The binder covered a largely acidic surface of its target, a sigma factor-like helix-turn-helix DNA-binding protein from an unclassified Mycoplasma. This surface ran from the end of one helix, across a short loop and along the next helix, with an arginine just beyond. The binder was an antibody Fv, numbered here sequentially along each chain. All structures and outcomes below were computed, and none was tested experimentally.

Target sequence: MKKNPLNEREKWLVYYDRYEHFLTQAQKQTFHLYYLEDLTLQEVADVLATTRQAVSDTLKKARQKLSSVAAKLRG

Starting design: VH: QVQLVQSGAEVKKPGSSVKVSCKASGYTFALNPAHWVRQAPGQGLEWMGWIVAINGRTQYNEKFKGRVTITADKSTSTAYMELSSLRSEDTAVYYCARFGGRRGYWGQGTTVTVSS VL: DIQMTQSPSSLSASVGDRVTITCKASQNVDSDLAWYQQKPGKAPKSLISSATSLDSGVPSRFSGSGSGTDFTLTISSLQPEDFATYFCQQDYSSPTTFGQGTKVEIK

Predicted starting complex, target first:
């Protein structure tokens, strides 16, 4: 049950490049640290002075928003 | 092309202090925690602490709390680790590292020898 | 802190042997587990990230498996240049922690 992190990660980077303006500042900051700077969830939490769970939750919301926008604006 | 280049070897007397530098290139230094890890001869890796340069936040291993100070200079992309009140047990190779989710990068190491 | 325990502490094997090193975390670390190779006098070198992802330039005889608490590094056919000490590292929870190392000696 192994993921292909490269394909999944590249999808999110493509969506972010197109649709980041639909994200809140917190969502953009968290997404940038995790995906563009390649920090672990715990490292992002350390940088932002928050918890690993809060980072995970923010990323989930960001990914859901990017997916929703991509589906609506698919073109 | 991530690089971490450390300062040279040091020979120190017990009771003194040592400050090791680590110059980073090839990534956004200010946003990535800079970690310090040491390795005594024949021993495993021992994490000492980290700093995030953009906000100055640090965390230290309790073993070293009170003796270790980690600092950073954003303008030169350089992290520093200072260990005070040196003992012979502090003889080790000291590494800086940038870990990240997909690949860890390490400096070349700085040998610190504490001898009378 | 999450303790990382490697097994065995050392081993001797012949060129061509399959070598398996295990790493056990004291609590769940998902897949936030890295493997490093260290040769005498050198800095650790990254082999595997995210438990299973082989880093670029690393020979395909190296592989990683596992998630949660139990992880394995496998060398499918040991080569003379694989004489080294191997470490696991969790980066799931701060502070990051390392296994004590496994020294692999060639017979």

At the start, the heavy-chain loops lay over target residues L33 to A49, while the light-chain loops met T40, Q42 and R52. Each trial modified the best design so far and was compared with it.

## Trial 1: heavy-chain 57

Heavy-chain R57V, in CDR-H2, was computed to be strongly unfavorable and was dropped. The arginine had hydrogen-bonded to the backbone of target D46 and rested against A49. The variant could not be placed on the target with confidence. Valine is short and has no side-chain donor, so losing that polar reach was a plausible cause.

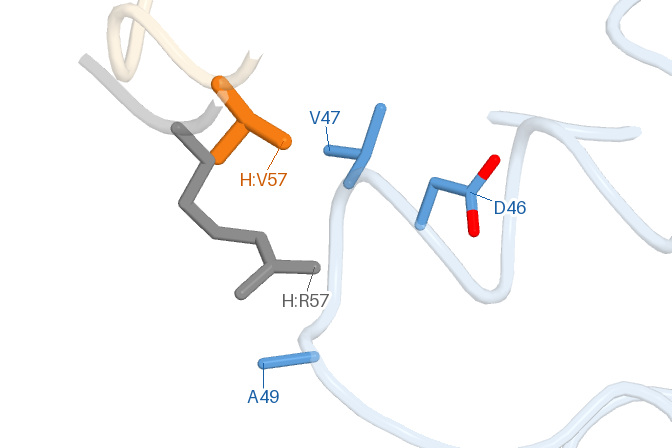
Heavy-chain R57V near target D46, V47 and A49, with the old side chain gray, the new one orange and target residues blue. Here and below, any dashes link polar atoms that lie close in one sampled model; the description keeps to bonds found in a majority of the models.

## Trial 2: heavy-chain 101

Heavy-chain G101E, in CDR-H3, was computed to be neutral and was not kept. Glutamate preserved the glycine's backbone-to-backbone hydrogen bond with target D38, added a hydrogen bond to Y34, and lay against Y34, D38 and T40. There was evidently room for a side chain, although a negative charge beside D38 may have offset the new contacts.

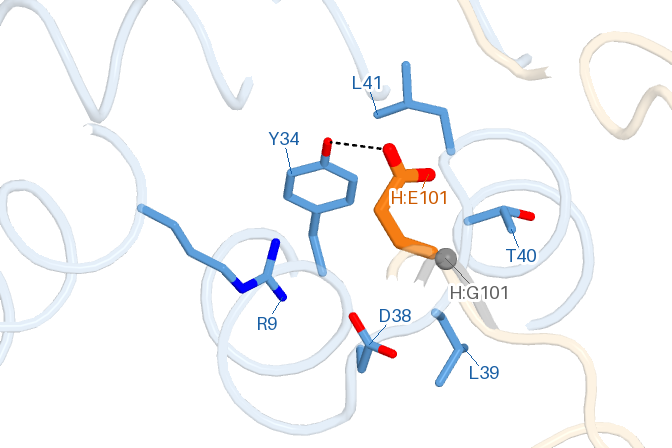
Heavy-chain G101E with target R9, Y34, D38, L39, T40 and L41.

## Trial 3: heavy-chain 100

For heavy-chain G100Y, the computed effect was highly unfavorable, and glycine stayed. Its backbone had hydrogen-bonded to target E43, whereas the tyrosine variant had no reliable binding geometry. This part of CDR-H3 probably ran too close to the target to fit a ring.

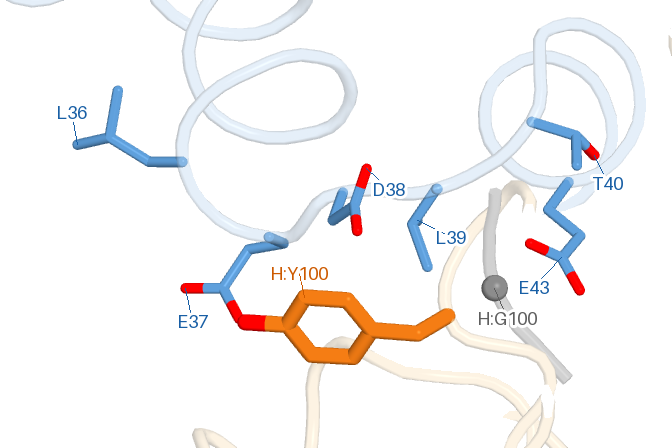
Heavy-chain G100Y with target L36 to T40 and E43.

## Trial 4: light-chain 91

Light-chain D91L, in CDR-L3, was computed to be strongly favorable and was carried forward. The aspartate had leaned on target T40 while holding its negative charge close to E43. Leucine kept the T40 contact without that charge. The gain most likely came from relieving repulsion, with a nonpolar side chain also suiting the threonine's methyl group.

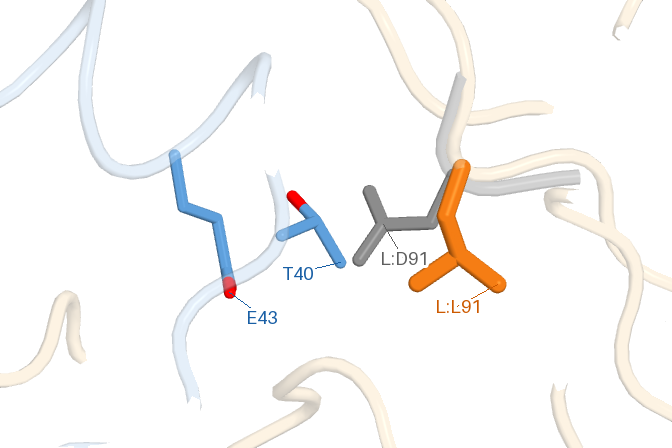
Light-chain D91L beside target T40 and E43.

## Trial 5: light-chain 91 and 94

Together, light-chain L91V/S94G were computed to be unfavorable, so neither was retained. Valine still met target T40, as leucine had. S94, which in the best design so far hydrogen-bonded to target D46, gave way to a glycine that only grazed Q42. The missing hydroxyl was a likely cost, but the shorter side chain at 91 could also have contributed.

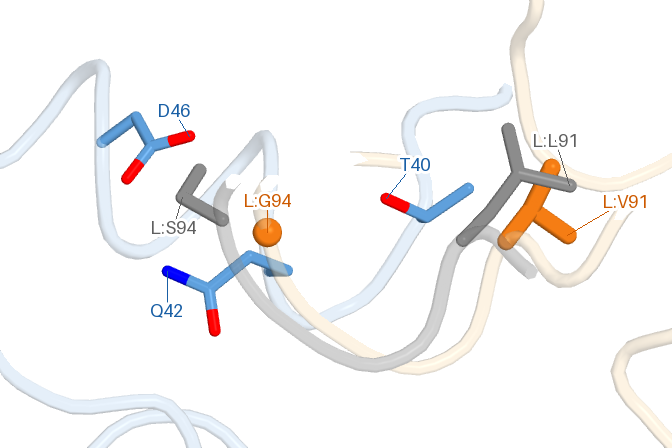
Light-chain L91V/S94G with target T40, Q42 and D46.

## Trial 6: heavy-chain 28 and 33

The CDR-H1 pair heavy-chain T28H/P33Y was computed to be very unfavorable and was discarded. T28 had hydrogen-bonded to target E37, and P33 had nestled against L39, E43 and V47. No dependable model of the complex emerged. Tyrosine may have crowded the proline's niche, or histidine may have disturbed the bond to E37, and this trial could not separate the two.

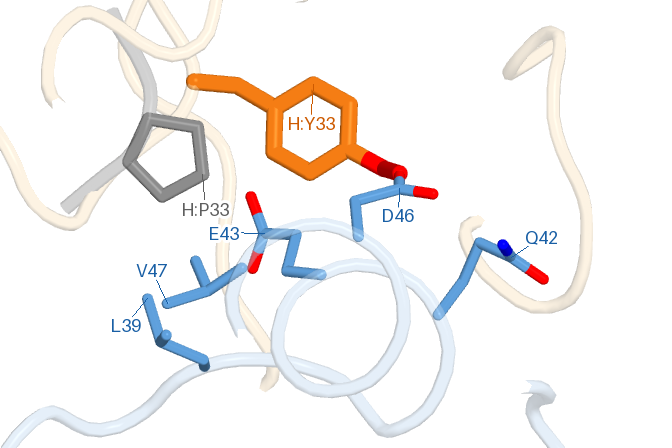
Heavy-chain P33Y with target L39, Q42, E43, D46 and V47.

## Trial 7: heavy-chain 31 and light-chain 91

Heavy-chain L31F with light-chain L91A was computed to be unfavorable, and both leucines remained. Phenylalanine covered target L33 and E37, as leucine had. Alanine at light-chain 91 gave up the close fit against T40 and only brushed T40 and Q42. That suggested a need for some bulk at 91, though the phenylalanine's effect was not isolated.

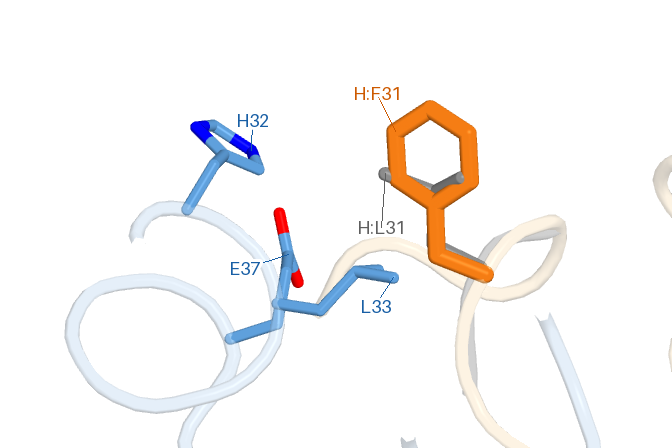
Heavy-chain L31F with target H32, L33 and E37.

## Trial 8: heavy-chain 101 and light-chain 95

The combination of heavy-chain G101Q and light-chain P95A was computed to be favorable, and both were carried forward. Glutamine kept the backbone bond with target D38, hydrogen-bonded to the backbones of Y34 and L39, and fitted against all of these residues. Unlike glutamate, its neutral amide can both donate and accept hydrogen bonds.

Light-chain 95 had no lasting target contact before or after, but removing a proline can reshape a loop, so glutamine could not take sole credit. Elsewhere, light-chain S94 gained a hydrogen bond to target Q42 and light-chain L91 drew away from T40. Heavy-chain G100 lost its bond to E43, and heavy-chain R102 no longer rested against R9.

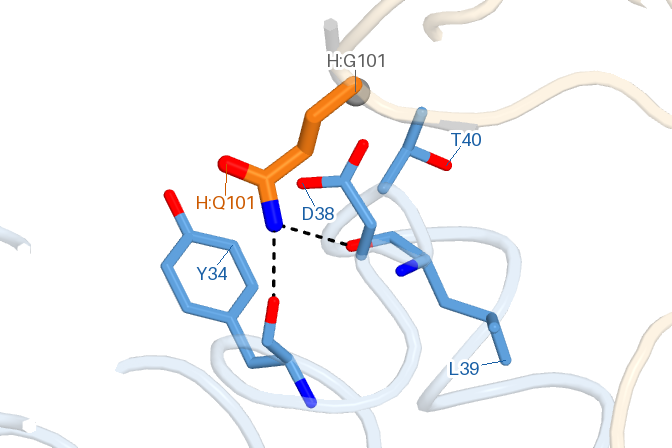
Heavy-chain G101Q with target Y34, D38, L39 and T40.

## Trial 9: heavy-chain 101 and light-chain 30

Heavy-chain Q101H with light-chain D30R was computed to make little difference and was not adopted. Histidine kept the bonds to the target's Y34 and D38 backbones but exchanged the L39 contacts for T40. In CDR-L1, D30 had formed a salt bridge with target R52, which the new arginine scarcely reached, and light-chain Y92 lost its backbone bond to R52.

Meanwhile, heavy-chain N32, heavy-chain R102 and light-chain L91 settled against target L39, R9 and T40, respectively. These gains may have balanced the losses.

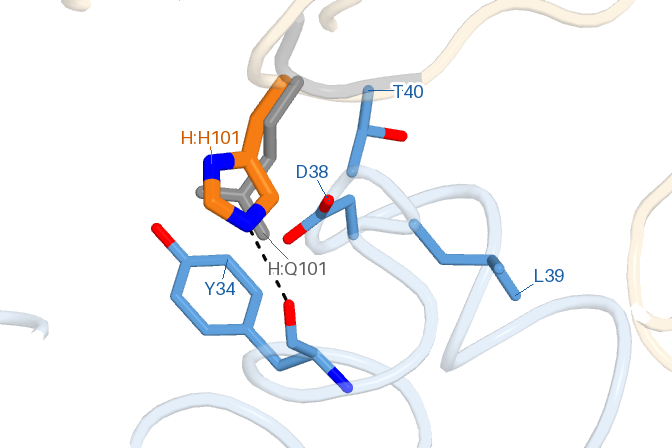
Heavy-chain Q101H with target Y34, D38, L39 and T40.

## Trial 10: heavy-chain 33

On its own, heavy-chain P33R was computed to be strongly unfavorable, so proline stayed. The compact ring had sat against target L39, E43 and V47, and with arginine the binder's position became uncertain. A positive charge might seem suited to E43, but this result and the earlier tyrosine both fitted a site needing proline's small size or backbone rigidity.

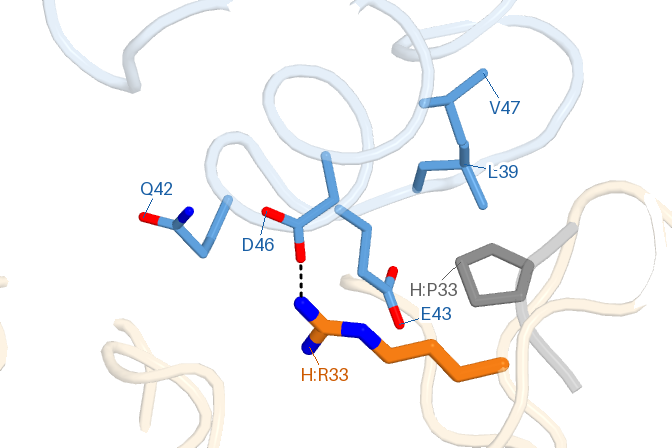
Heavy-chain P33R with target L39, Q42, E43, D46 and V47.

## Trial 11: heavy-chain 52

The computed effect of heavy-chain V52I, in CDR-H2, was neutral, and valine was retained. Valine had touched target V47, and isoleucine reached D46 as well. However, heavy-chain P33 lost its own contact with V47, so the extra carbon seemed only to redistribute the packing.

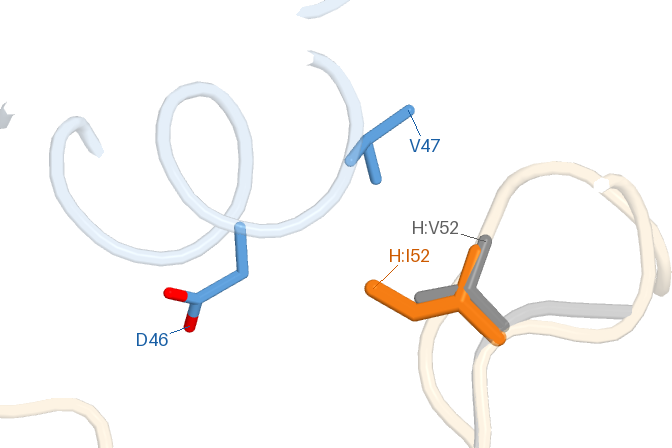
Heavy-chain V52I beside target D46 and V47.

## Trial 12: heavy-chain 35

Heavy-chain H35Y was computed to be favorable and was carried forward. The histidine had hydrogen-bonded to target E43 in the starting design but by now hardly reached it. Tyrosine both hydrogen-bonded to E43 and lay against it, and light-chain L91 regained contact with T40. The longer side chain probably bridged the gap, offering a hydroxyl to the carboxylate.

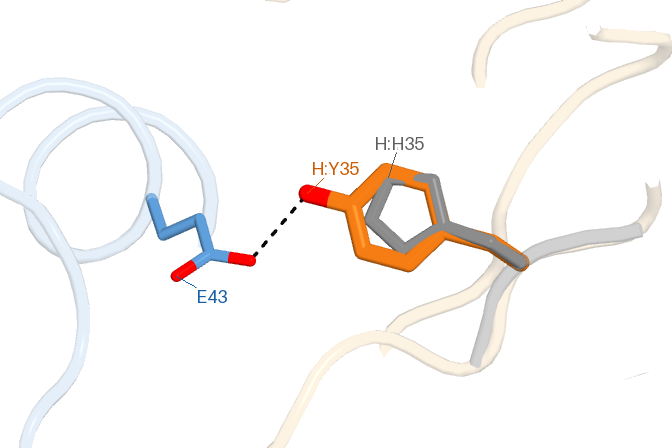
Heavy-chain H35Y beside target E43.

## Trial 13: heavy-chain 30

With heavy-chain A30S, in CDR-H1, the computed outcome was essentially unchanged, and alanine stayed. Neither residue made a persistent target contact, so the added hydroxyl apparently had no partner there.

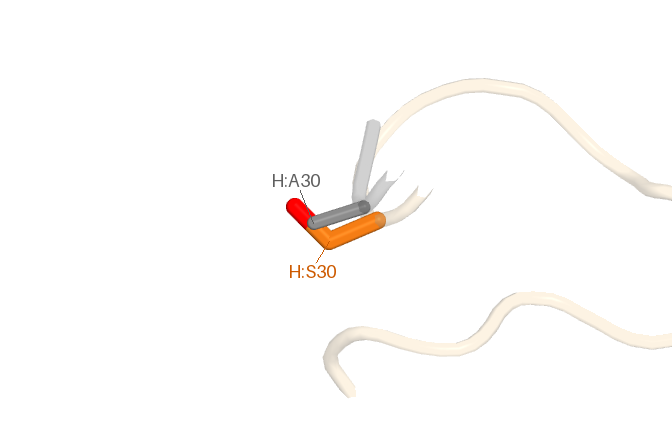
Heavy-chain A30S, with no target residue close enough to be drawn.

## Trial 14: heavy-chain 52 and light-chain 33

Pairing heavy-chain V52I with light-chain L33F was computed to be neutral, and neither was kept. Isoleucine again added target D46 to its V47 contact while heavy-chain P33 lost V47. Light-chain 33, in CDR-L1, did not steadily engage the target as either leucine or phenylalanine.

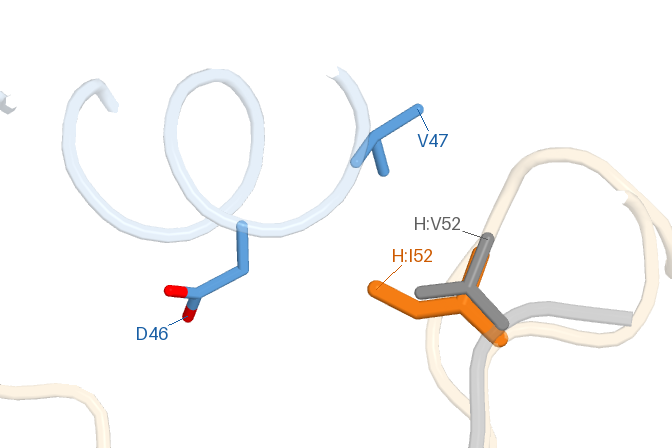
Heavy-chain V52I with target D46 and V47.

## Trial 15: heavy-chain 99 and 100

Heavy-chain F99Y/G100E was computed to be highly unfavorable and was set aside. F99 had only skimmed target E43, and G100 had lightly touched D38, L39, T40 and E43. The variant could not be positioned reliably. Glutamate would bring bulk and negative charge between acidic target residues, and crowding would also explain G100Y, but a contribution from F99Y could not be excluded.

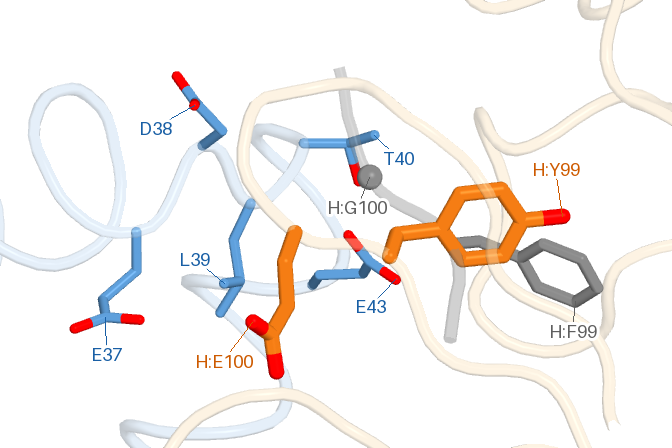
Heavy-chain F99Y/G100E laid onto the earlier design's pose, with target E37 to T40 and E43.

## Trial 16: heavy-chain 52

Heavy-chain V52I, now alone in the design carrying heavy-chain Y35, was again computed to be neutral and was not kept. Isoleucine reached target D46 as well as V47, while heavy-chain P33 lost V47, repeating the earlier trade.

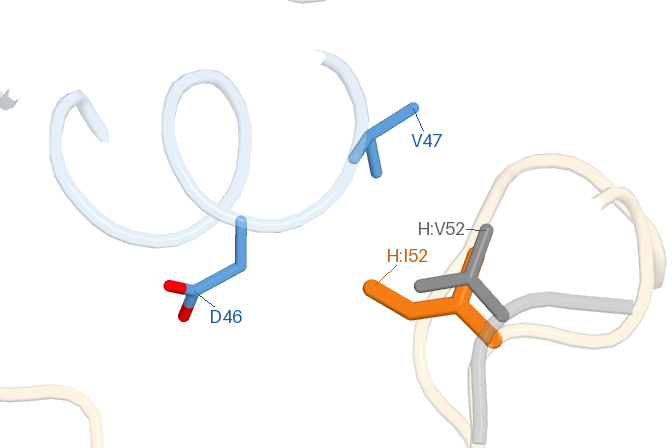
Heavy-chain V52I next to target D46 and V47.

## The design and its target

The best design overall came from trial 12 and carried heavy-chain H35Y/G101Q and light-chain D91L/P95A. Its interface was modelled with confidence, and the replacements together were computed to be strongly favorable relative to the start.

Final design: VH: QVQLVQSGAEVKKPGSSVKVSCKASGYTFALNPAYWVRQAPGQGLEWMGWIVAINGRTQYNEKFKGRVTITADKSTSTAYMELSSLRSEDTAVYYCARFGQRRGYWGQGTTVTVSS VL: DIQMTQSPSSLSASVGDRVTITCKASQNVDSDLAWYQQKPGKAPKSLISSATSLDSGVPSRFSGSGSGTDFTLTISSLQPEDFATYFCQQLYSSATTFGQGTKVEIK

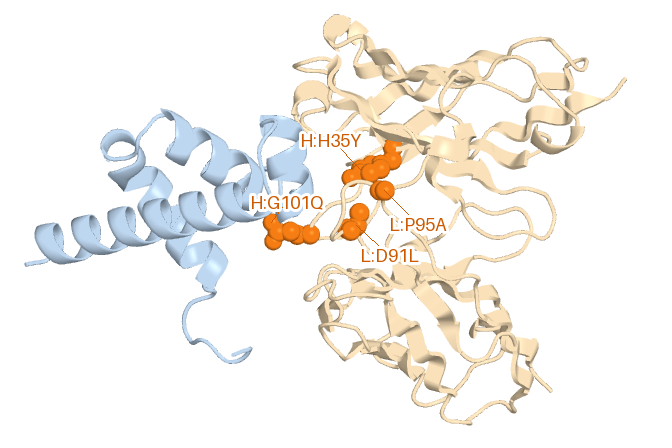
The whole final complex, with the target pale blue, the binder pale orange and side chains that differ from the start as orange spheres.

The predictions favored hydrogen-bond donors facing this acidic surface. Around target E43, they preferred tyrosine at heavy-chain 35 and an uncharged leucine at light-chain 91, against T40. Heavy-chain 101 suited a neutral side chain able to bond to the target's backbone, such as glutamine, though that gain came together with light-chain P95A. A long donor at heavy-chain 57 and a hydroxyl at light-chain 94 were also worth keeping near target D46.

Heavy-chain T28, N32 and R98 held target E37, and heavy-chain R102 paired with D38. Acidic binder residues found their partner at target R52, through light-chain D30 and D32, although reversing D30 alongside another replacement was tolerated. The nonpolar patch of target L39 and V47 suited proline at heavy-chain 33 and either valine or isoleucine at heavy-chain 52.

The predictions argued against negative charge near target E43, large side chains at heavy-chain 33 or 100, and shortening heavy-chain 57. Less certainly, they also disfavored shrinking light-chain 91 or 94.